Interviewer: The target is the Rieske iron-sulfur subunit of the cytochrome bc1 complex from Streptomycetaceae: MSDHPATRRTVLQSAAVASVACLGLSACGGPKPMPETDLGSPEQVPVGGAKVFPEQRVIVAQPAKGSFKAFSARCTHQGCVVGGNVDSHGVVTCPCHGSRFNTATGAVVQGPADAPLDTVPVRVRGGKLIAGGAQG

The starting antibody Fv, numbered sequentially along its heavy (H:) and light (L:) chains, is: VH: EVQLVESGAEVKKPGASVKVSCKASGYTFTKYQITWVRQAPGQGLEWMGWILPKIDLTNYAQRLQGRVTMTTDTSTSTAYMELRSLRSDDTAVYYCARLYFSRGPGPQIYLDPWGQGTLVTVSS VL: DIQMTQSPSSLSASVGDRVTITCRASQSVILFLNWYQQKPGKAPKLLISAASRLQSGVPSRFSGSGSGTDFTLTISSLQPDDFATYYCQQIWDGSRTFGQGTKLEIK

Structure prediction before any mutation:
């Protein structure tokens, strides 16, 4: 019998949306997905880097050409907008209390925040970065 | 109603210290930082620093490092700013203000409300 | 600390004039830029946050624009209540530095 990884992101997508909503979120409804939002040209995001979209509260990284990841720019400490230039280590700083996050992973680099940034779906459609909506 | 009420005006001699208080009401005191800003007569606004209540995380303006201390008392929802080794050019109105931020869309981060201001006069 | 430079330092204008005030940051602050109005003897009052977001209760003749390092406050048709001093403020890097102010006086 082949060994299967015990937990996969795909399993969490289909069955665990309700389970994840109950485990870490109020009222089992969880956070509502961000509506689909047009961020403009994917050329705004440097290859090997990231860009903050503060109006839409989204950070988008492009770790390899044409490959995008996105995170909520909502600071997990108290909900302030994470902004700032992405520094030479790929890190952004929240202006409210100085929490710092890795833009490639969403991980906390420096408190007072103690949880990673939420992930956000992102894709290129019609030559534009589209954040939010259903994962696809 | 969100309010910040500051202590009364003070007259000090050079070399003394002053401690201005700022009592907050109408909101969760520990959620937002308190920022201190001063304004010398006829001059612009000068940021002095901020404090996050309870954990007492601070950030001071570089030119005031070593002379300023900010503290809070969460049981009374009061912030304090102490400025030491006073000089005549420290004569100013001293404001406290809450750094508000929204959890909604967009980067809405700003100072609101402000205290009424505390005049500190330093004279021989 | 990020330096904020306002221009002009003062200006005289008449009721009905269109007025522009500029603010330049020493490095990009993206959209983390506020505008305040201050009248003599009063604490500053927020007009605009996030470079262009008008605060509730502020007249629509006020507008803000810009991003990065260059920002503008515009009053489209000056009213008597608008004679005051105006300040920009950045809130980008944990410092909260202000421009030096622009005093707007009646001509």

Designer: However plausible they seem, all structures and binding effects here are computed, not measured.

Interviewer: The first variant combines H:G106K and L:I30R. H:Gly106 grazes the target's Pro54, Glu55 and Val81, and L:Ile30 rests against Pro54. What happens?

Designer: The pair is predicted to be deleterious. No reliable binding position emerges, so contacts cannot explain the loss.

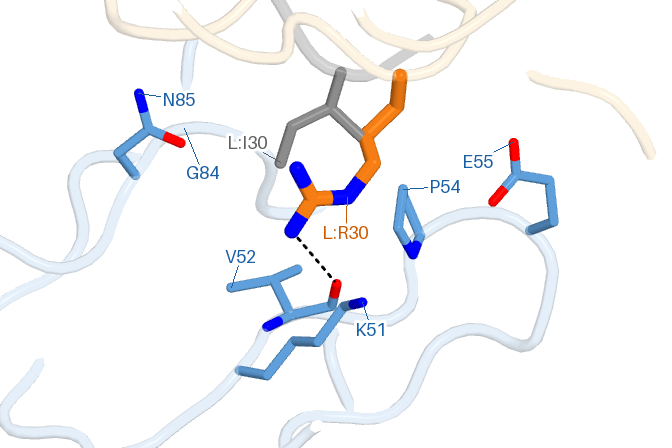
L:I30R near Pro54, Glu55 and Gly84, with the old side chain gray, the new one orange and target residues blue. Only one of the repeated predictions is pictured each time, with dashes for its possible hydrogen bonds; the description keeps to bonds found in a majority of the models.

Interviewer: What about H:F101Y with H:S102A? In CDR-H3, H:Phe101 lies against the target's Gln78, Cys80, Cys96 and His97, while H:Ser102 has no lasting contact.

Designer: The predicted effect is neutral, so neither is kept. Tyrosine hydrogen-bonds to Gln78 but loses His97, and the H:Ala102 backbone bonds to Arg57. These changes may roughly cancel.

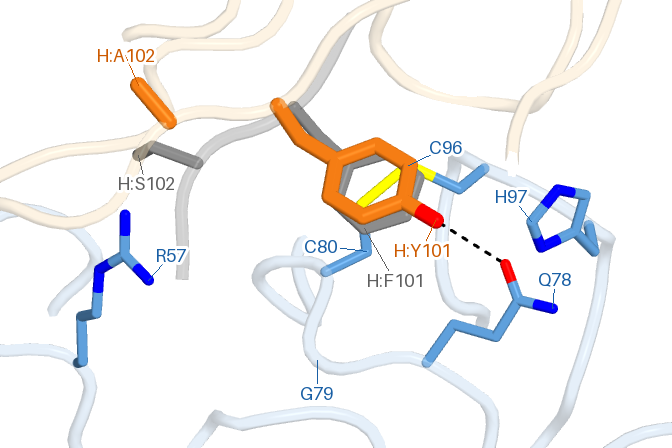
H:F101Y and H:S102A with the target's Arg57, Gln78, Cys80, Cys96 and His97.

Interviewer: And H:F101Y with L:I91V, where the isoleucine in CDR-L3 just brushes the target's Pro95?

Designer: That gives a predicted loss, with no dependable placement on the target. Tyrosine was tolerated alongside H:S102A, so suspicion falls on the shorter valine, though nothing isolates it.

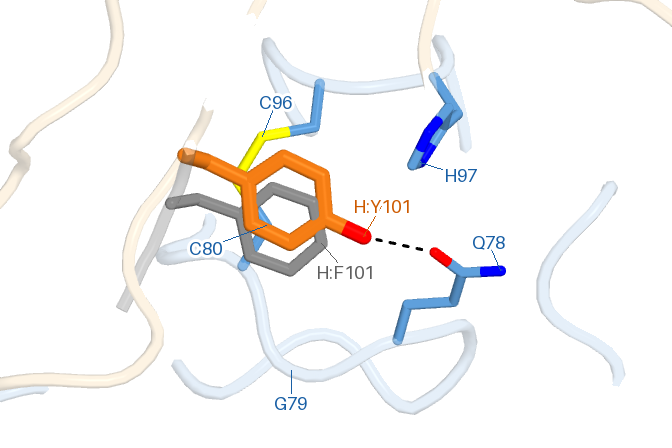
H:F101Y beside the target's Gln78, Cys80, Cys96 and His97.

Interviewer: What does L:I30S do alone, replacing the CDR-L1 isoleucine that leans on the target's Pro54?

Designer: It brings a large predicted gain and becomes the best design so far. Serine hardly reaches Pro54, so added contact is not the explanation. A small polar residue may let the loop settle with less crowding.

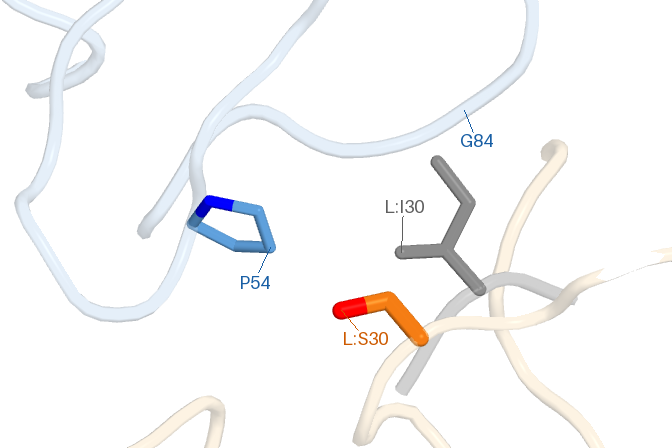
L:I30S near the target's Pro54 and Gly84.

Interviewer: With that serine in place, how about H:P105R, at a CDR-H3 proline with no persistent target contact?

Designer: The calculation disfavors it. Arginine finds no stable partner either, leaving the loss unexplained by contacts.

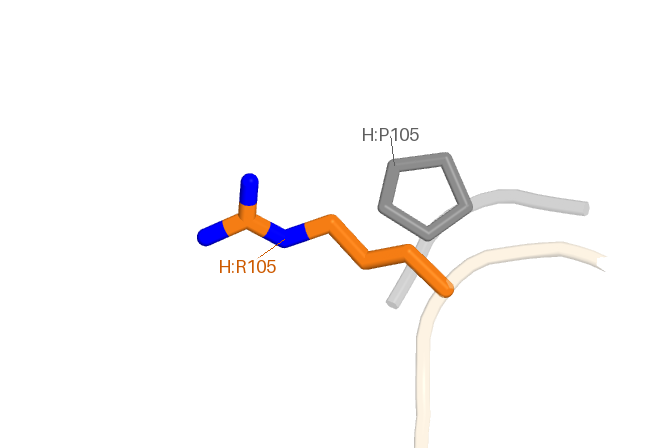
H:P105R, with no target residue close enough to draw.

Interviewer: Next is H:K31S in CDR-H1. The lysine lies along the target's Gln78, and its backbone hydrogen-bonds to His97.

Designer: It is predicted to be neutral and is not adopted. Serine gives up Gln78 but retains the backbone bond, suggesting that the long side chain contributes little.

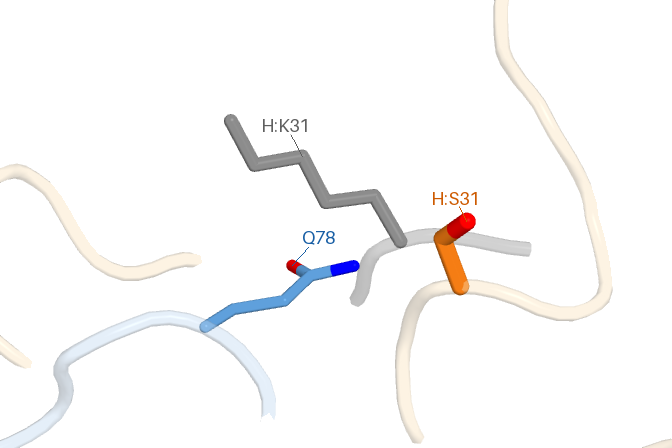
H:K31S next to the target's Gln78.

Interviewer: Consider H:F101A with L:L31P. The phenylalanine now touches the target's Gln78, Cys96 and His97, and the leucine touches Glu55.

Designer: This variant is predicted to bind more weakly. Alanine reaches only Cys96, proline meets Pro54 instead, and H:Arg103 replaces H:Lys31 against Gln78. Losing the ring's broad surface is a plausible cost, although proline could also strain CDR-L1.

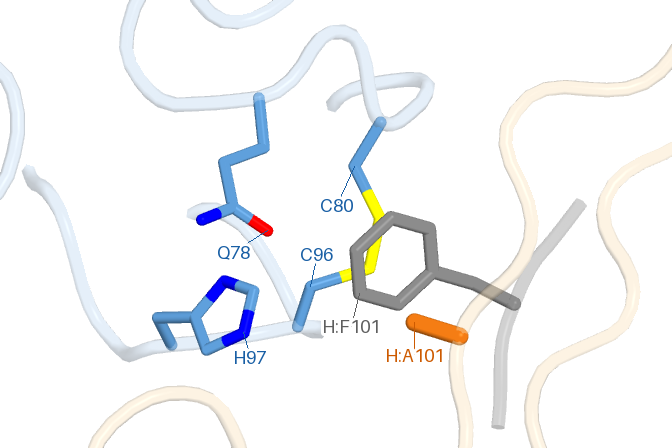
H:F101A with the target's Gln78, Cys80, Cys96 and His97.

Interviewer: What of H:Q33D with H:P107I? H:Gln33 contacts the target's Cys96 and His97 and hydrogen-bonds to the Cys96 backbone. H:Pro107 makes no consistent contact.

Designer: Together they are predicted to be beneficial, and both join the best design so far. Aspartate hydrogen-bonds to His97, a natural partner for a carboxylate, while isoleucine covers Pro54, Glu55 and Val81. The binder shifts, bringing H:Trp50 to His97, H:Leu52 to Gln78 and H:Leu57 to Pro112, while H:Lys31 lets go. Either mutation could account for the gain.

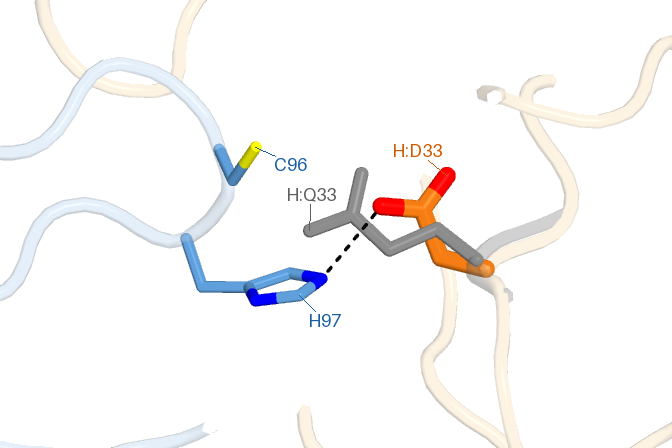
H:Q33D by the target's Cys96 and His97, with the old binder overlaid on the new pose.

Interviewer: Suppose H:D33F replaces that partner of His97, along with L:G94R at a glycine that skims the target's Pro95, Cys96 and Gly98.

Designer: The predicted effect is strongly negative, and the model cannot place the binder with confidence. Phenylalanine cannot supply aspartate's hydrogen bond, and arginine may not fit where glycine sat, but both reasons are conjecture.

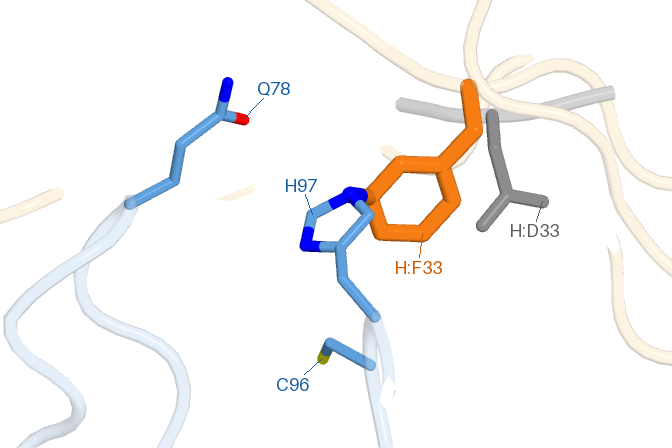
H:D33F near the target's Gln78, Cys96 and His97.

Interviewer: And H:D33Y with L:S30Y? The aspartate bonds to the target's His97, and the serine now lightly touches Gly84.

Designer: The result is a predicted loss. H:Tyr33 meets Cys96 and His97 and bonds to the backbone of His97 and Gly98, while L:Tyr30 bonds to Lys51 and touches Pro54. The binder moves, gaining other contacts but losing those of H:Trp50 with His97, H:Leu52 with Gln78 and H:Leu57 with Pro112. The rings may force a poorer overall fit.

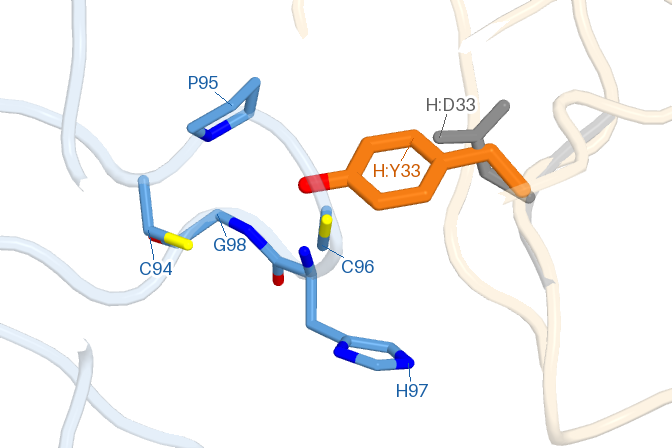
H:D33Y along the target's Cys94 to Gly98, with the old binder overlaid on the new pose.

Interviewer: How does H:F101Y fare with L:S30I? The phenylalanine contacts the target's Gln78, Cys80, Cys96 and His97, and the serine grazes Gly84.

Designer: It is predicted to bind much more weakly. Tyrosine again trades His97 for hydrogen bonding to Gln78, and isoleucine presses against Gly84. Restoring isoleucine undoes a large predicted gain, making it the likelier cause, though tyrosine may contribute.

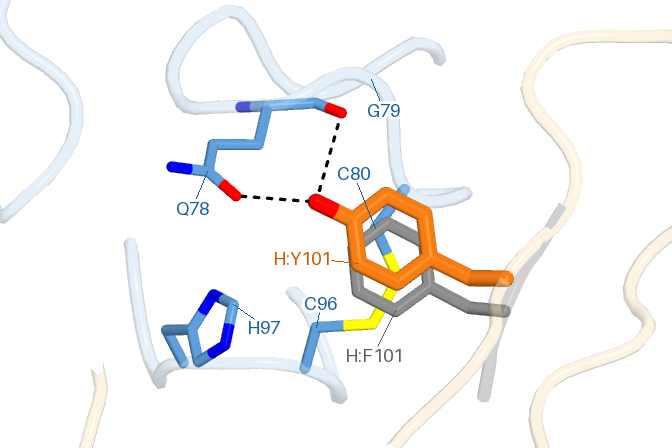
H:F101Y among the target's Gln78, Gly79, Cys80, Cys96 and His97.

Interviewer: Take L:D93I, at a CDR-L3 aspartate in marginal contact with the target's Thr93, Pro95 and Gly98.

Designer: The calculation shows essentially no change, so aspartate stays. Isoleucine settles against Thr93 while H:Leu52 leaves Gln78, perhaps an even exchange.

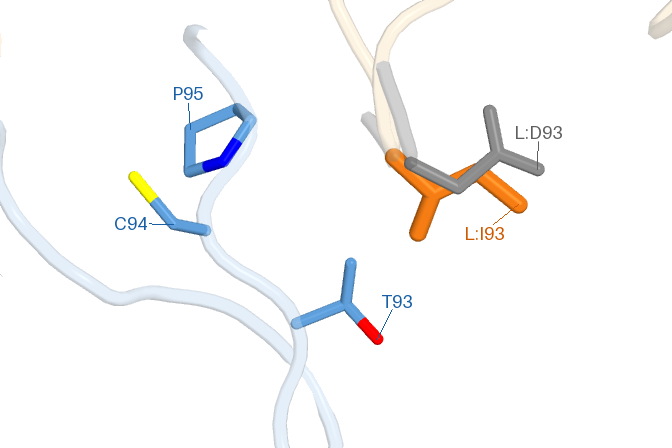
L:D93I beside the target's Thr93, Cys94 and Pro95.

Interviewer: What about H:D33L with H:L52I? The aspartate bonds to the target's His97, and the CDR-H2 leucine touches Gln78 and His97.

Designer: They are strongly disfavored by the calculation. H:Leu33 touches His97 without a hydrogen bond, and H:Ile52 swaps Gln78 for Pro112. New contacts appear elsewhere, but H:Leu57 loses Pro112, H:Ser102 loses Arg57 and H:Ile107 loses Pro54. The missing aspartate bond may matter, as may isoleucine's different branching.

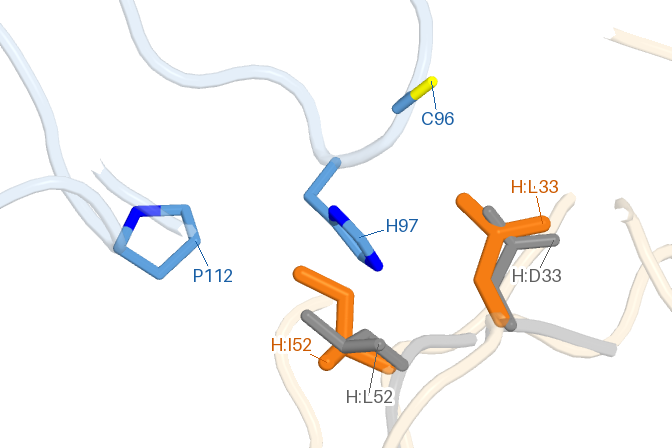
H:L52I and H:D33L near the target's Cys96, His97 and Pro112, with the old binder overlaid on the new pose.

Interviewer: Now H:P105R comes with L:W92F. The proline only just reaches the target's Arg57, and the tryptophan spans Gly83, Gly84 and Asn85.

Designer: This pair is predicted to bind more tightly, and both enter the best design so far. Arginine also hardly touches Arg57. Phenylalanine sits lightly by Thr93, Cys94 and Pro95, and L:Gly94 gains a backbone-to-backbone hydrogen bond with Pro95. The smaller ring may let CDR-L3 approach more closely. H:P105R alone was disfavored, which points toward L:W92F, but that was in a different background.

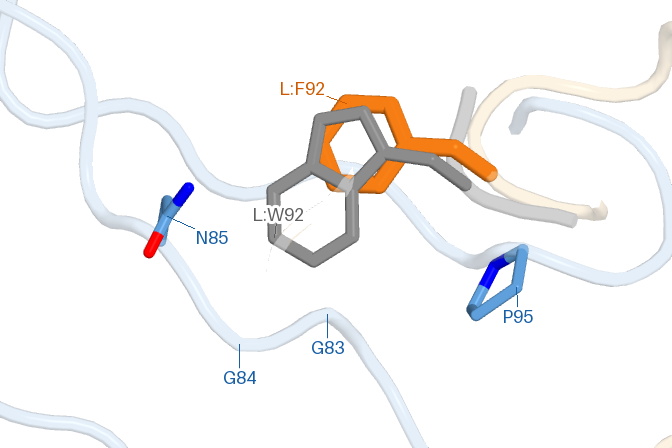
L:W92F with the target's Gly83, Gly84, Asn85 and Pro95.

Interviewer: And H:I109M with L:R53Q? The isoleucine nestles against the target's Cys80, Pro95 and Cys96, and the CDR-L2 arginine forms a salt bridge with Glu55.

Designer: The predicted loss is large. Methionine keeps the same partners, but neutral glutamine holds no steady contact. L:Ile91 also leaves Pro95, H:Leu52 moves from Gln78 to His97, and L:Leu31 meets Glu55. The broken salt bridge is the most evident explanation, though a more flexible methionine could share the blame.

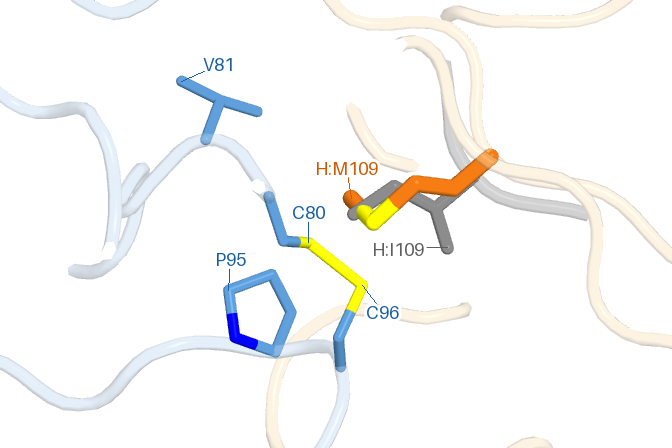
H:I109M by the target's Cys80, Val81, Pro95 and Cys96.

Interviewer: Which design comes out best overall?

Designer: The one carrying L:I30S, H:Q33D, H:P107I, H:P105R and L:W92F. It has a confidently modelled interface and is predicted to bind far more tightly than the start: VH: EVQLVESGAEVKKPGASVKVSCKASGYTFTKYDITWVRQAPGQGLEWMGWILPKIDLTNYAQRLQGRVTMTTDTSTSTAYMELRSLRSDDTAVYYCARLYFSRGRGIQIYLDPWGQGTLVTVSS VL: DIQMTQSPSSLSASVGDRVTITCRASQSVSLFLNWYQQKPGKAPKLLISAASRLQSGVPSRFSGSGSGTDFTLTISSLQPDDFATYYCQQIFDGSRTFGQGTKLEIK

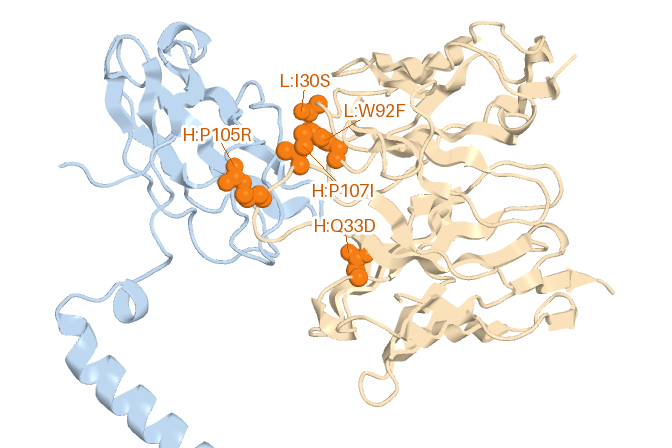
The final complex, with the target pale blue, the binder pale orange and side chains that differ from the start as orange spheres.

Interviewer: What does this target want from a binder?

Designer: The predictions favor hydrophobic cover around the target's Cys80, Pro95 and Cys96, supplied by H:Phe101, H:Ile109, H:Leu99, L:Phe32 and L:Ile91. Nearby, H:Trp50 meets His97, H:Leu52 meets Gln78, H:Leu57 meets Pro112, and H:Ile107 lies over Pro54 and Glu55.

They also favor well-placed polar partners: the short, acidic H:Asp33 for His97, the positive L:Arg53 for Glu55, and H:Arg103 for Gln78. The CDR-H3 backbone bonds to Arg57, while L:Gly94 and L:Arg96 bond to the backbone of Pro95 and Cys96.

The clearest single preference is for small, polar L:Ser30 over isoleucine, and the calculation leans toward L:Phe92 over tryptophan. On the weaker evidence of paired mutations, it argues against bulk at L:30 or L:94, aromatic or hydrophobic replacements for H:Asp33, stripping the ring from H:Phe101, and removing the charge of L:Arg53.